Engineer: The target is a bacterial YdbS-like PH domain-containing protein, or possibly one domain of it.

Its sequence: MEAFQASRWTKGNFLFPTVIEVSEKAVVRRKRSWFSRDEISISVQKIASVHVKTGLIWADILIESSGGTDPLASHGHSKADARRVKELIEDYQARPVTEEEHGQK

The starting 72-residue minibinder: SHNLSKSDKKDIEEFIESLEEQKEENRRKRKYAEALYKATKSKKKKAMYKRMIRAYDKAAREFDARIKLLRQ

Co-folded model of the target and the binder:
């Protein structure tokens, strides 16, 4: 599991920076405020697309599910972190099954 | 190419502008927290809003300090 914290110098992230956690099973967005904590989780196998929008300094991440649920979005990440998030998700989605004793069919 | 320093300077200038925008948003949030502080009679909520105001004041100082460093 790797965690990616948005820069505190980006909108809305100084006091409570957004964190994206990527594991083999799920991607989780954690965001809090003074009055709430929001957690959005999407199973890696249910991710339909991963979009990385690169600005001049920062990058935005948008992850859409195949199930029609609200997308997972986060802004203010470094370009390298955003690319790494996308690479990890794609790697986990493409993971071969033959090395696991799962039985095919 | 001698434009590497020029590209860095443009990125720094855009970063500064973003920080100025965030200072303004922070100022607006502080004003809202102050209004909530004045409107509530709850001692518990007043303490919470006072914590929020102090945090926004600290954030404003941090934004100012960061902008000053980037302009050196």
């Amino acid at each position: 599991m790797e965690a990616f914290q948005a820069s505190r110098w980006t909108k809305g992230n100084f006091l409570f920076p957004t964190v994206i956690e990527v594991s083999e099973k799920a991607v989780v967005r954690r965001k809090r405020s003074w009055f709430s904590r929001d957690e959005i989780s999407i199973s890696v196998q249910k991710i339909a697309s991963v979009h990385v929008k690169t600005g001049l300094i920062w990058a935005d991440i948008l992850i859409e599910s195949s199930g029609g649920t609200d997308p997972l979005a986060s802004h203010g990440h470094s370009k390298a972190d955003a690319r790494r998030v996308k690479e990890l998700i794609e790697d986990y989605q493409a993971r071969p099954v033959t090395e696991e004793e799962h039985g095919q069919k | 190419s001698h434009n590497l320093s020029k590209s860095d300077k443009k990125d720094i200038e855009e970063f500064i502008e973003s920080l100025e925008e965030q200072k303004e948003e922070n100022r607006r949030k502080r004003k809202y927290a102050e209004a909530l502080y004045k409107a509530t009679k709850s001692k518990k909520k007043k303490a919470m809003y006072k914590r929020m105001i102090r945090a926004y004041d600290k954030a404003a100082r941090e934004f100012d300090a960061r902008i000053k460093l980037l302009r050196q």

Where do they meet?

Analyst: Two binder helices lie against target loops rich in hydrophobic residues, including W9, F14, L15, W34, F35, I57 and W58. All structures and outcomes here are computed, with no experimental check.

Engineer: Each trial mutates the incumbent, the best design so far. Could R to K at position 51 give the binder a tighter hold?

Analyst: Yes, a tighter hold is predicted, and this becomes the incumbent. On helix 2, R51 only grazes the target's W34, whereas lysine rests against it. The binder's M48 also reaches W34, and its E62 gains a salt bridge to target R8, so the benefit may be partly indirect.

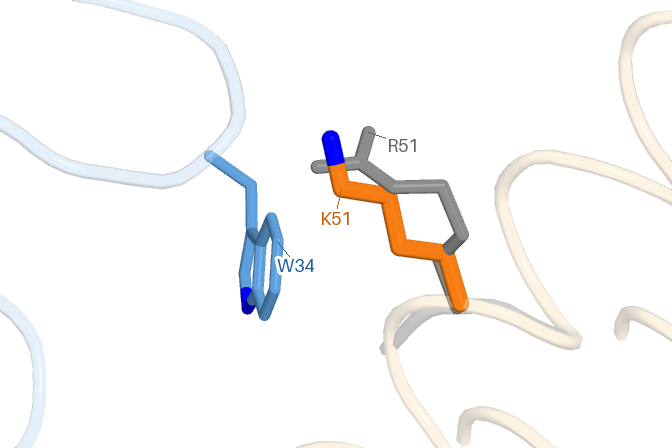
R to K at position 51 beside target W34, with the old side chain gray, the new one orange and target residues blue. Each close-up shows one of several predicted models, with close polar atoms joined by dashes; the discussion ignores those that don't recur across predictions.

Engineer: Does E to D at position 62 make the association less stable?

Analyst: No, predicted stability is about the same, so the incumbent stays. The shorter acid on helix 2 keeps both the salt bridge to target R8 and the contact with target F14.

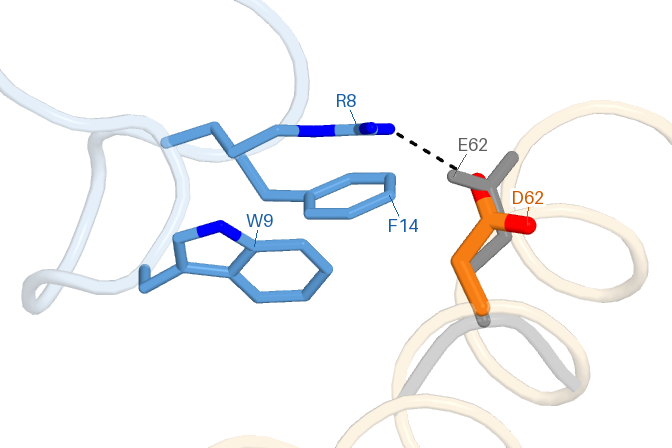
E to D at position 62, with target R8, W9 and F14.

Engineer: With E to M at position 14, is the complex more or less stable?

Analyst: About equally stable, as modelled, so E14 stays. Methionine on helix 1 leans on target L56, which glutamate hardly reaches, but the added contact brings no evident benefit.

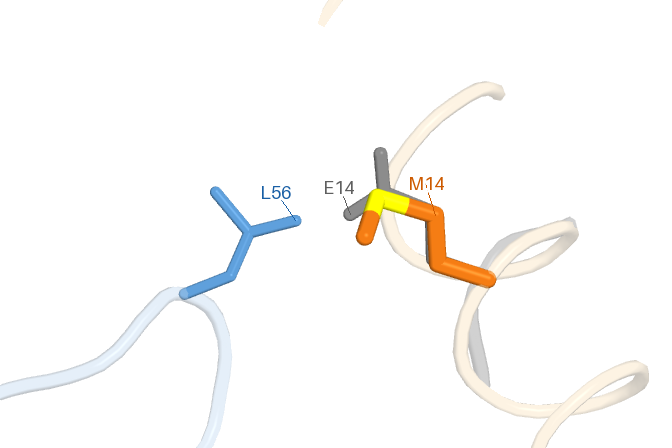
E to M at position 14, with target L56.

Engineer: Does Q to H at position 22 make the binder stickier?

Analyst: No, it is predicted to be far less sticky. Both residues touch target T10 and K11 from helix 1, but histidine trades glutamine's hydrogen bond to the W9 backbone for one to the K11 backbone. Binder M48 also loses target W34, and E62 its salt bridge, suggesting that the ring disturbs the wider fit.

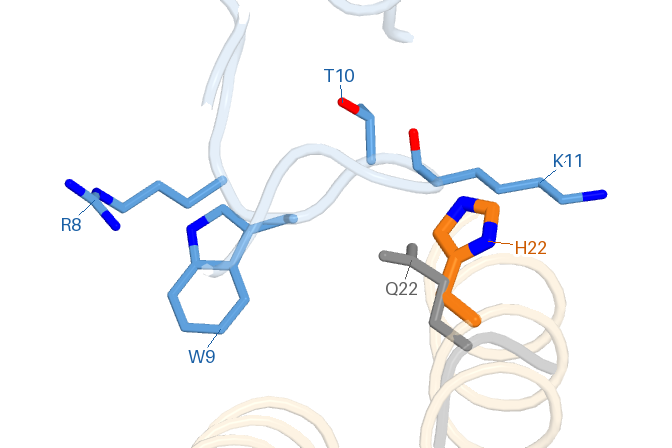
Q to H at position 22, with target R8, W9, T10 and K11.

Engineer: What's the binding outcome of F to V at position 15?

Analyst: A predicted reduction. From helix 1, phenylalanine nestles against target W9, I57 and W58, while valine merely brushes I57. It is probably too small to cover this hydrophobic patch.

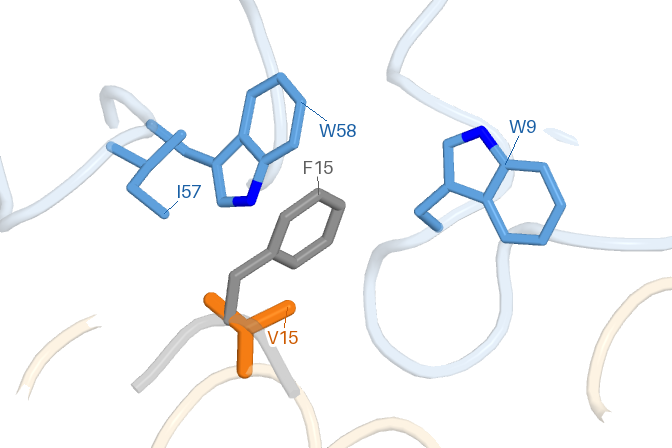
F to V at position 15, with target W9, I57 and W58.

Engineer: Is binding increased, decreased or unchanged by M to E at position 48?

Analyst: Decreased, in the prediction. Methionine on helix 2 lies against target W34 and F35. Glutamate makes no lasting contact, and binder K51 loses W34 too. A charged group likely suits these aromatic faces poorly.

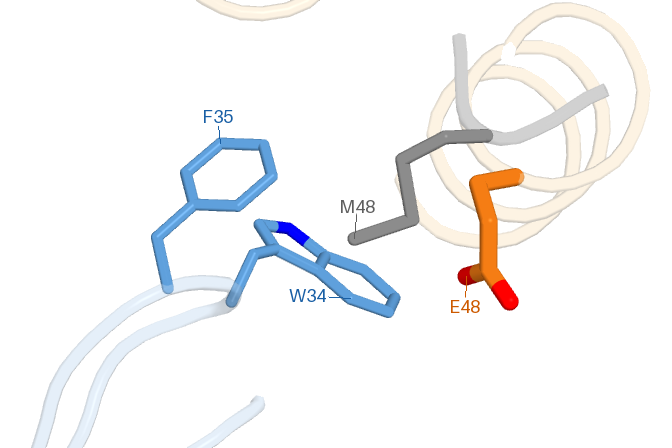
M to E at position 48, with target W34 and F35.

Engineer: Could D to A at position 11 tighten the hold?

Analyst: Yes, the modelled hold is tighter, and A11 joins K51 in the incumbent. Aspartate on helix 1 scarcely meets target I57, but alanine sits against it, and binder K10 gains contact with target L56. Removing a charge probably lets this hydrophobic loop settle closer.

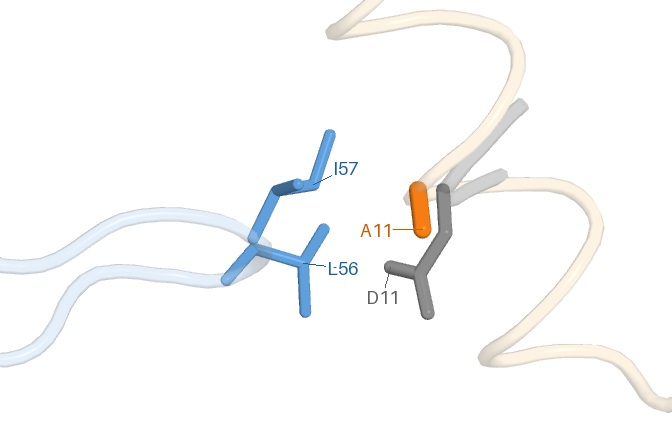
D to A at position 11, with target L56 and I57.

Engineer: Does M to F at position 52 destabilize the association?

Analyst: Yes, it is computed to be far less stable. Either residue touches target W34 and F35 from helix 2, and binder E62 even gains target W9, so the contacts don't explain the loss. Perhaps a rigid ring fits less well than flexible methionine.

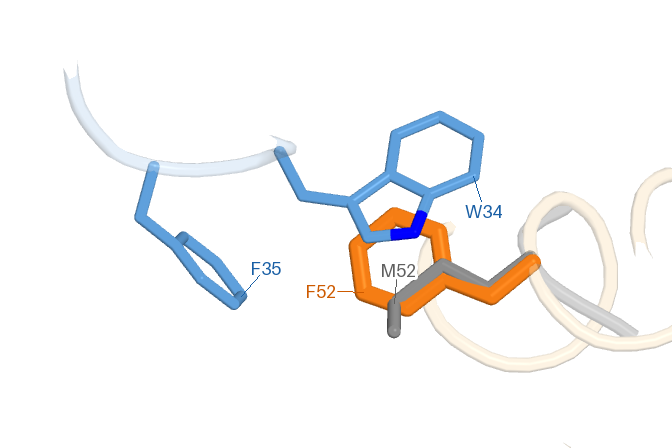
M to F at position 52, with target W34 and F35.

Engineer: Would H to N at position 2 leave the complex more or less stable?

Analyst: About equally stable, by prediction, so H2 stays. Neither residue in this binder loop keeps in touch with the target.

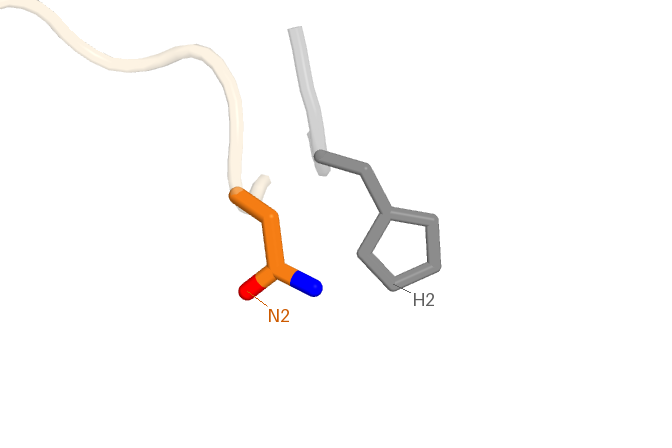
H to N at position 2, with no target residue near enough to draw.

Engineer: Is the binder stickier with A to D at position 55?

Analyst: No, it is expected to be much less sticky. Aspartate meets target L15 and W34 from helix 2, as alanine does. The likely cost is stripping water from a charge between hydrophobic side chains.

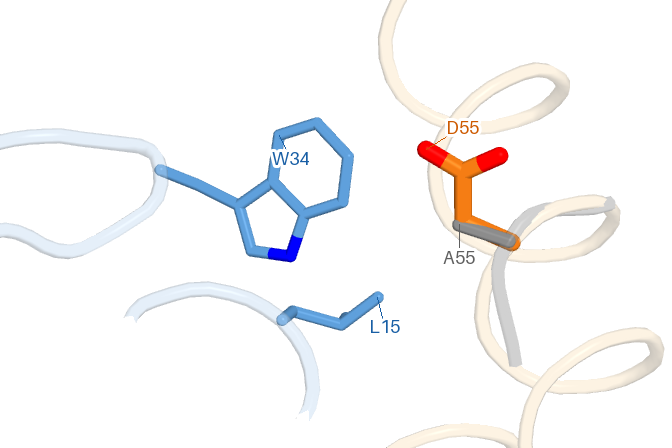
A to D at position 55, with target L15 and W34.

Engineer: What does K to E at position 10 do to binding?

Analyst: No meaningful shift is predicted, and K10 stays. Glutamate on helix 1 gives up most of lysine's contact with target L56, suggesting that neither this contact nor the positive charge matters much.

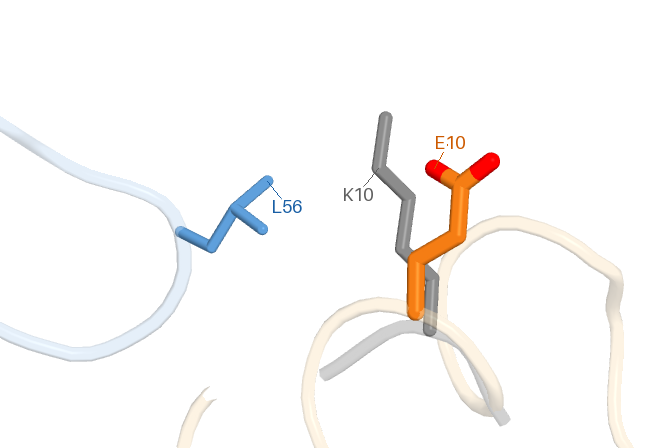
K to E at position 10, with target L56.

Engineer: Classify the effect of E to I at position 62.

Analyst: Predicted binding decreases. In the current incumbent, E62 touches target F14 without a steady salt bridge. Isoleucine keeps F14 and adds target W9, so contacts alone give no explanation. Since aspartate is tolerated, an acid may suit this spot near target R8.

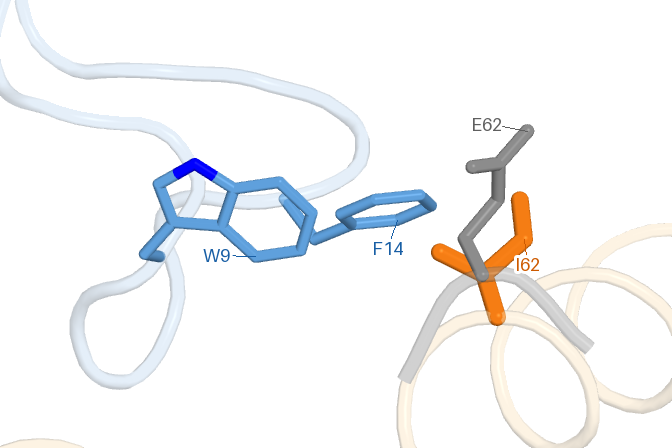
E to I at position 62, with target W9 and F14.

Engineer: Could E to Y at position 25 strengthen the binder's hold?

Analyst: No, the predicted hold is far looser. Glutamate on helix 1 just skims target K11, while tyrosine presses on K11 and G12. Binder Q22 then hydrogen bonds to their backbone and lets go of target W9, which may account for the loss.

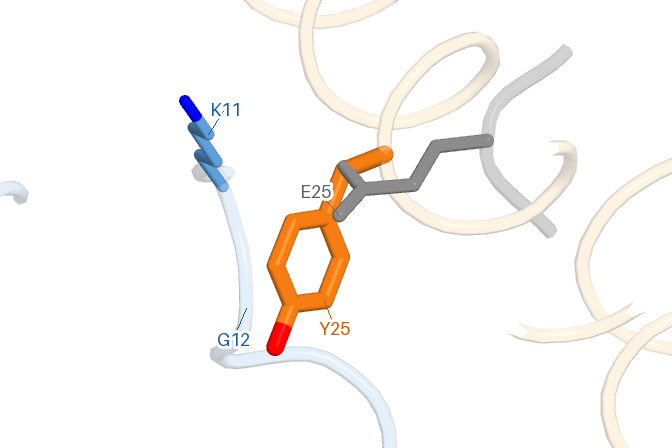
E to Y at position 25, with target K11 and G12.

Engineer: Does A to V at position 11 make the association less stable?

Analyst: Yes, less stable as modelled. Both residues contact target I57, but branched valine may crowd it, and valine generally favors helices less than alanine does.

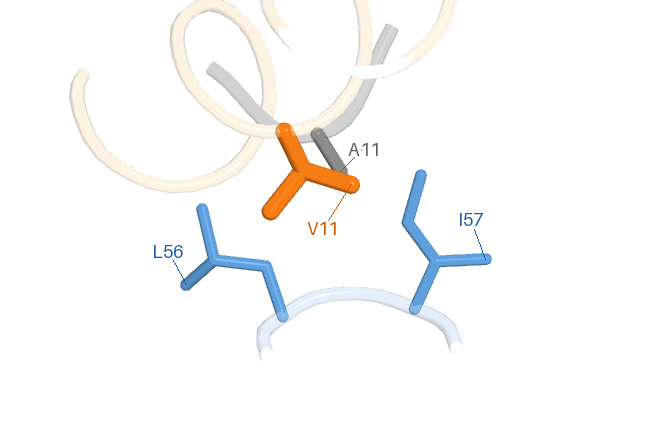
A to V at position 11, with target L56 and I57.

Engineer: If L to F at position 19 goes in, is the complex more or less stable?

Analyst: Far less stable, in the prediction. The ring keeps leucine's contact with target W9 from helix 1, but binder F15 loses W9 and binder Q22 loses target T10. The extra bulk seems to displace its neighbors.

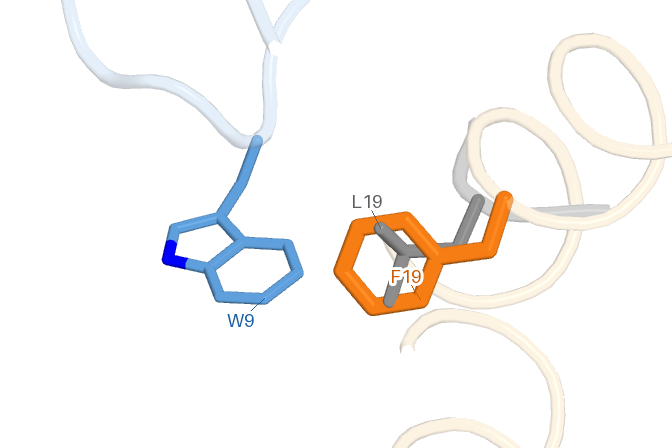
L to F at position 19, with target W9.

Engineer: Does K to L at position 51 make the binder stickier?

Analyst: No, it is predicted to be about equally sticky, so K51 stays. In this incumbent, lysine only brushes target W34, as does leucine. That makes direct packing a doubtful explanation for lysine's advantage over arginine.

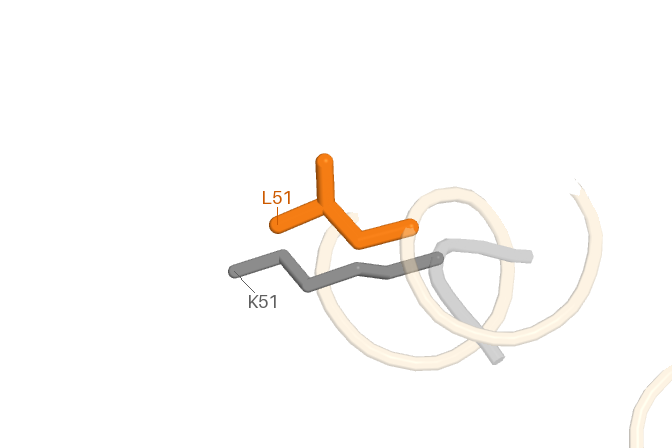
K to L at position 51, with no target residue near enough to draw.

Engineer: What's the binding outcome of M to Q at position 52?

Analyst: A large predicted reduction. Methionine rests on target W34 and F35, but the glutamine variant cannot be placed reliably, so its contacts are unknown. A polar amide is plausibly a poor match for those rings.

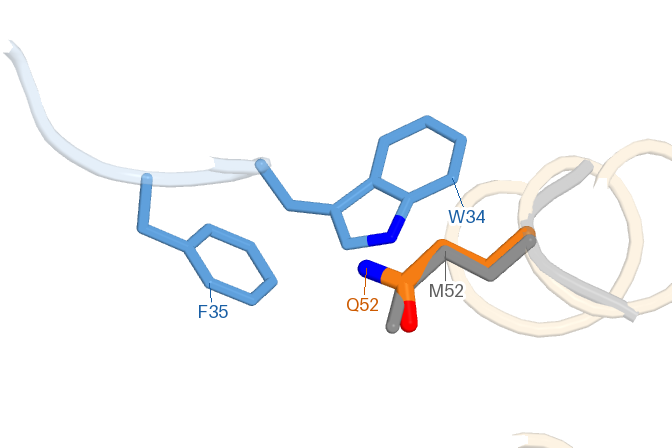
M to Q at position 52, laid onto the incumbent's pose, with target W34 and F35.

Engineer: Which design is best overall?

Analyst: The one with two mutations, R to K at position 51 and D to A at position 11. It is predicted to bind far better than the start, with a confidently modelled interface.

Its sequence: SHNLSKSDKKAIEEFIESLEEQKEENRRKRKYAEALYKATKSKKKKAMYKKMIRAYDKAAREFDARIKLLRQ

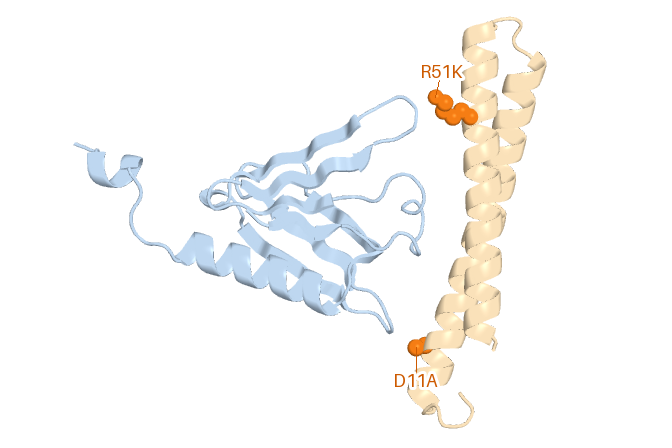
The final complex, with the target pale blue, the binder pale orange and the mutated side chains as orange spheres.

Engineer: What does this target want from a binder?

Analyst: The predictions favor closely fitted hydrophobic side chains around its exposed rings. On helix 1, that means aromatic F15 against target W9, I57 and W58, medium-sized L19 on W9, and small, uncharged A11 beside I57. Binder Q22 adds a hydrogen bond to the W9 backbone.

On helix 2, they favor flexible, nonpolar M48 and M52 over target W34 and F35, small A55 against target L15 and W34, an acid at position 62, and lysine or leucine over arginine at 51. Binder Y56 hydrogen bonds to W34, and A59, F63 and R66 together cover target F14 and W9, though no trial tests these. Binder positions 2, 10 and 14 tolerate the mutations tried.

The predictions argue against acids at binder positions 11, 48 and 55, a polar amide at 52, shrinking 15, valine at 11, and rings at 19, 22, 25 or 52. Extra contact alone is a poor guide, especially when it displaces an existing interaction.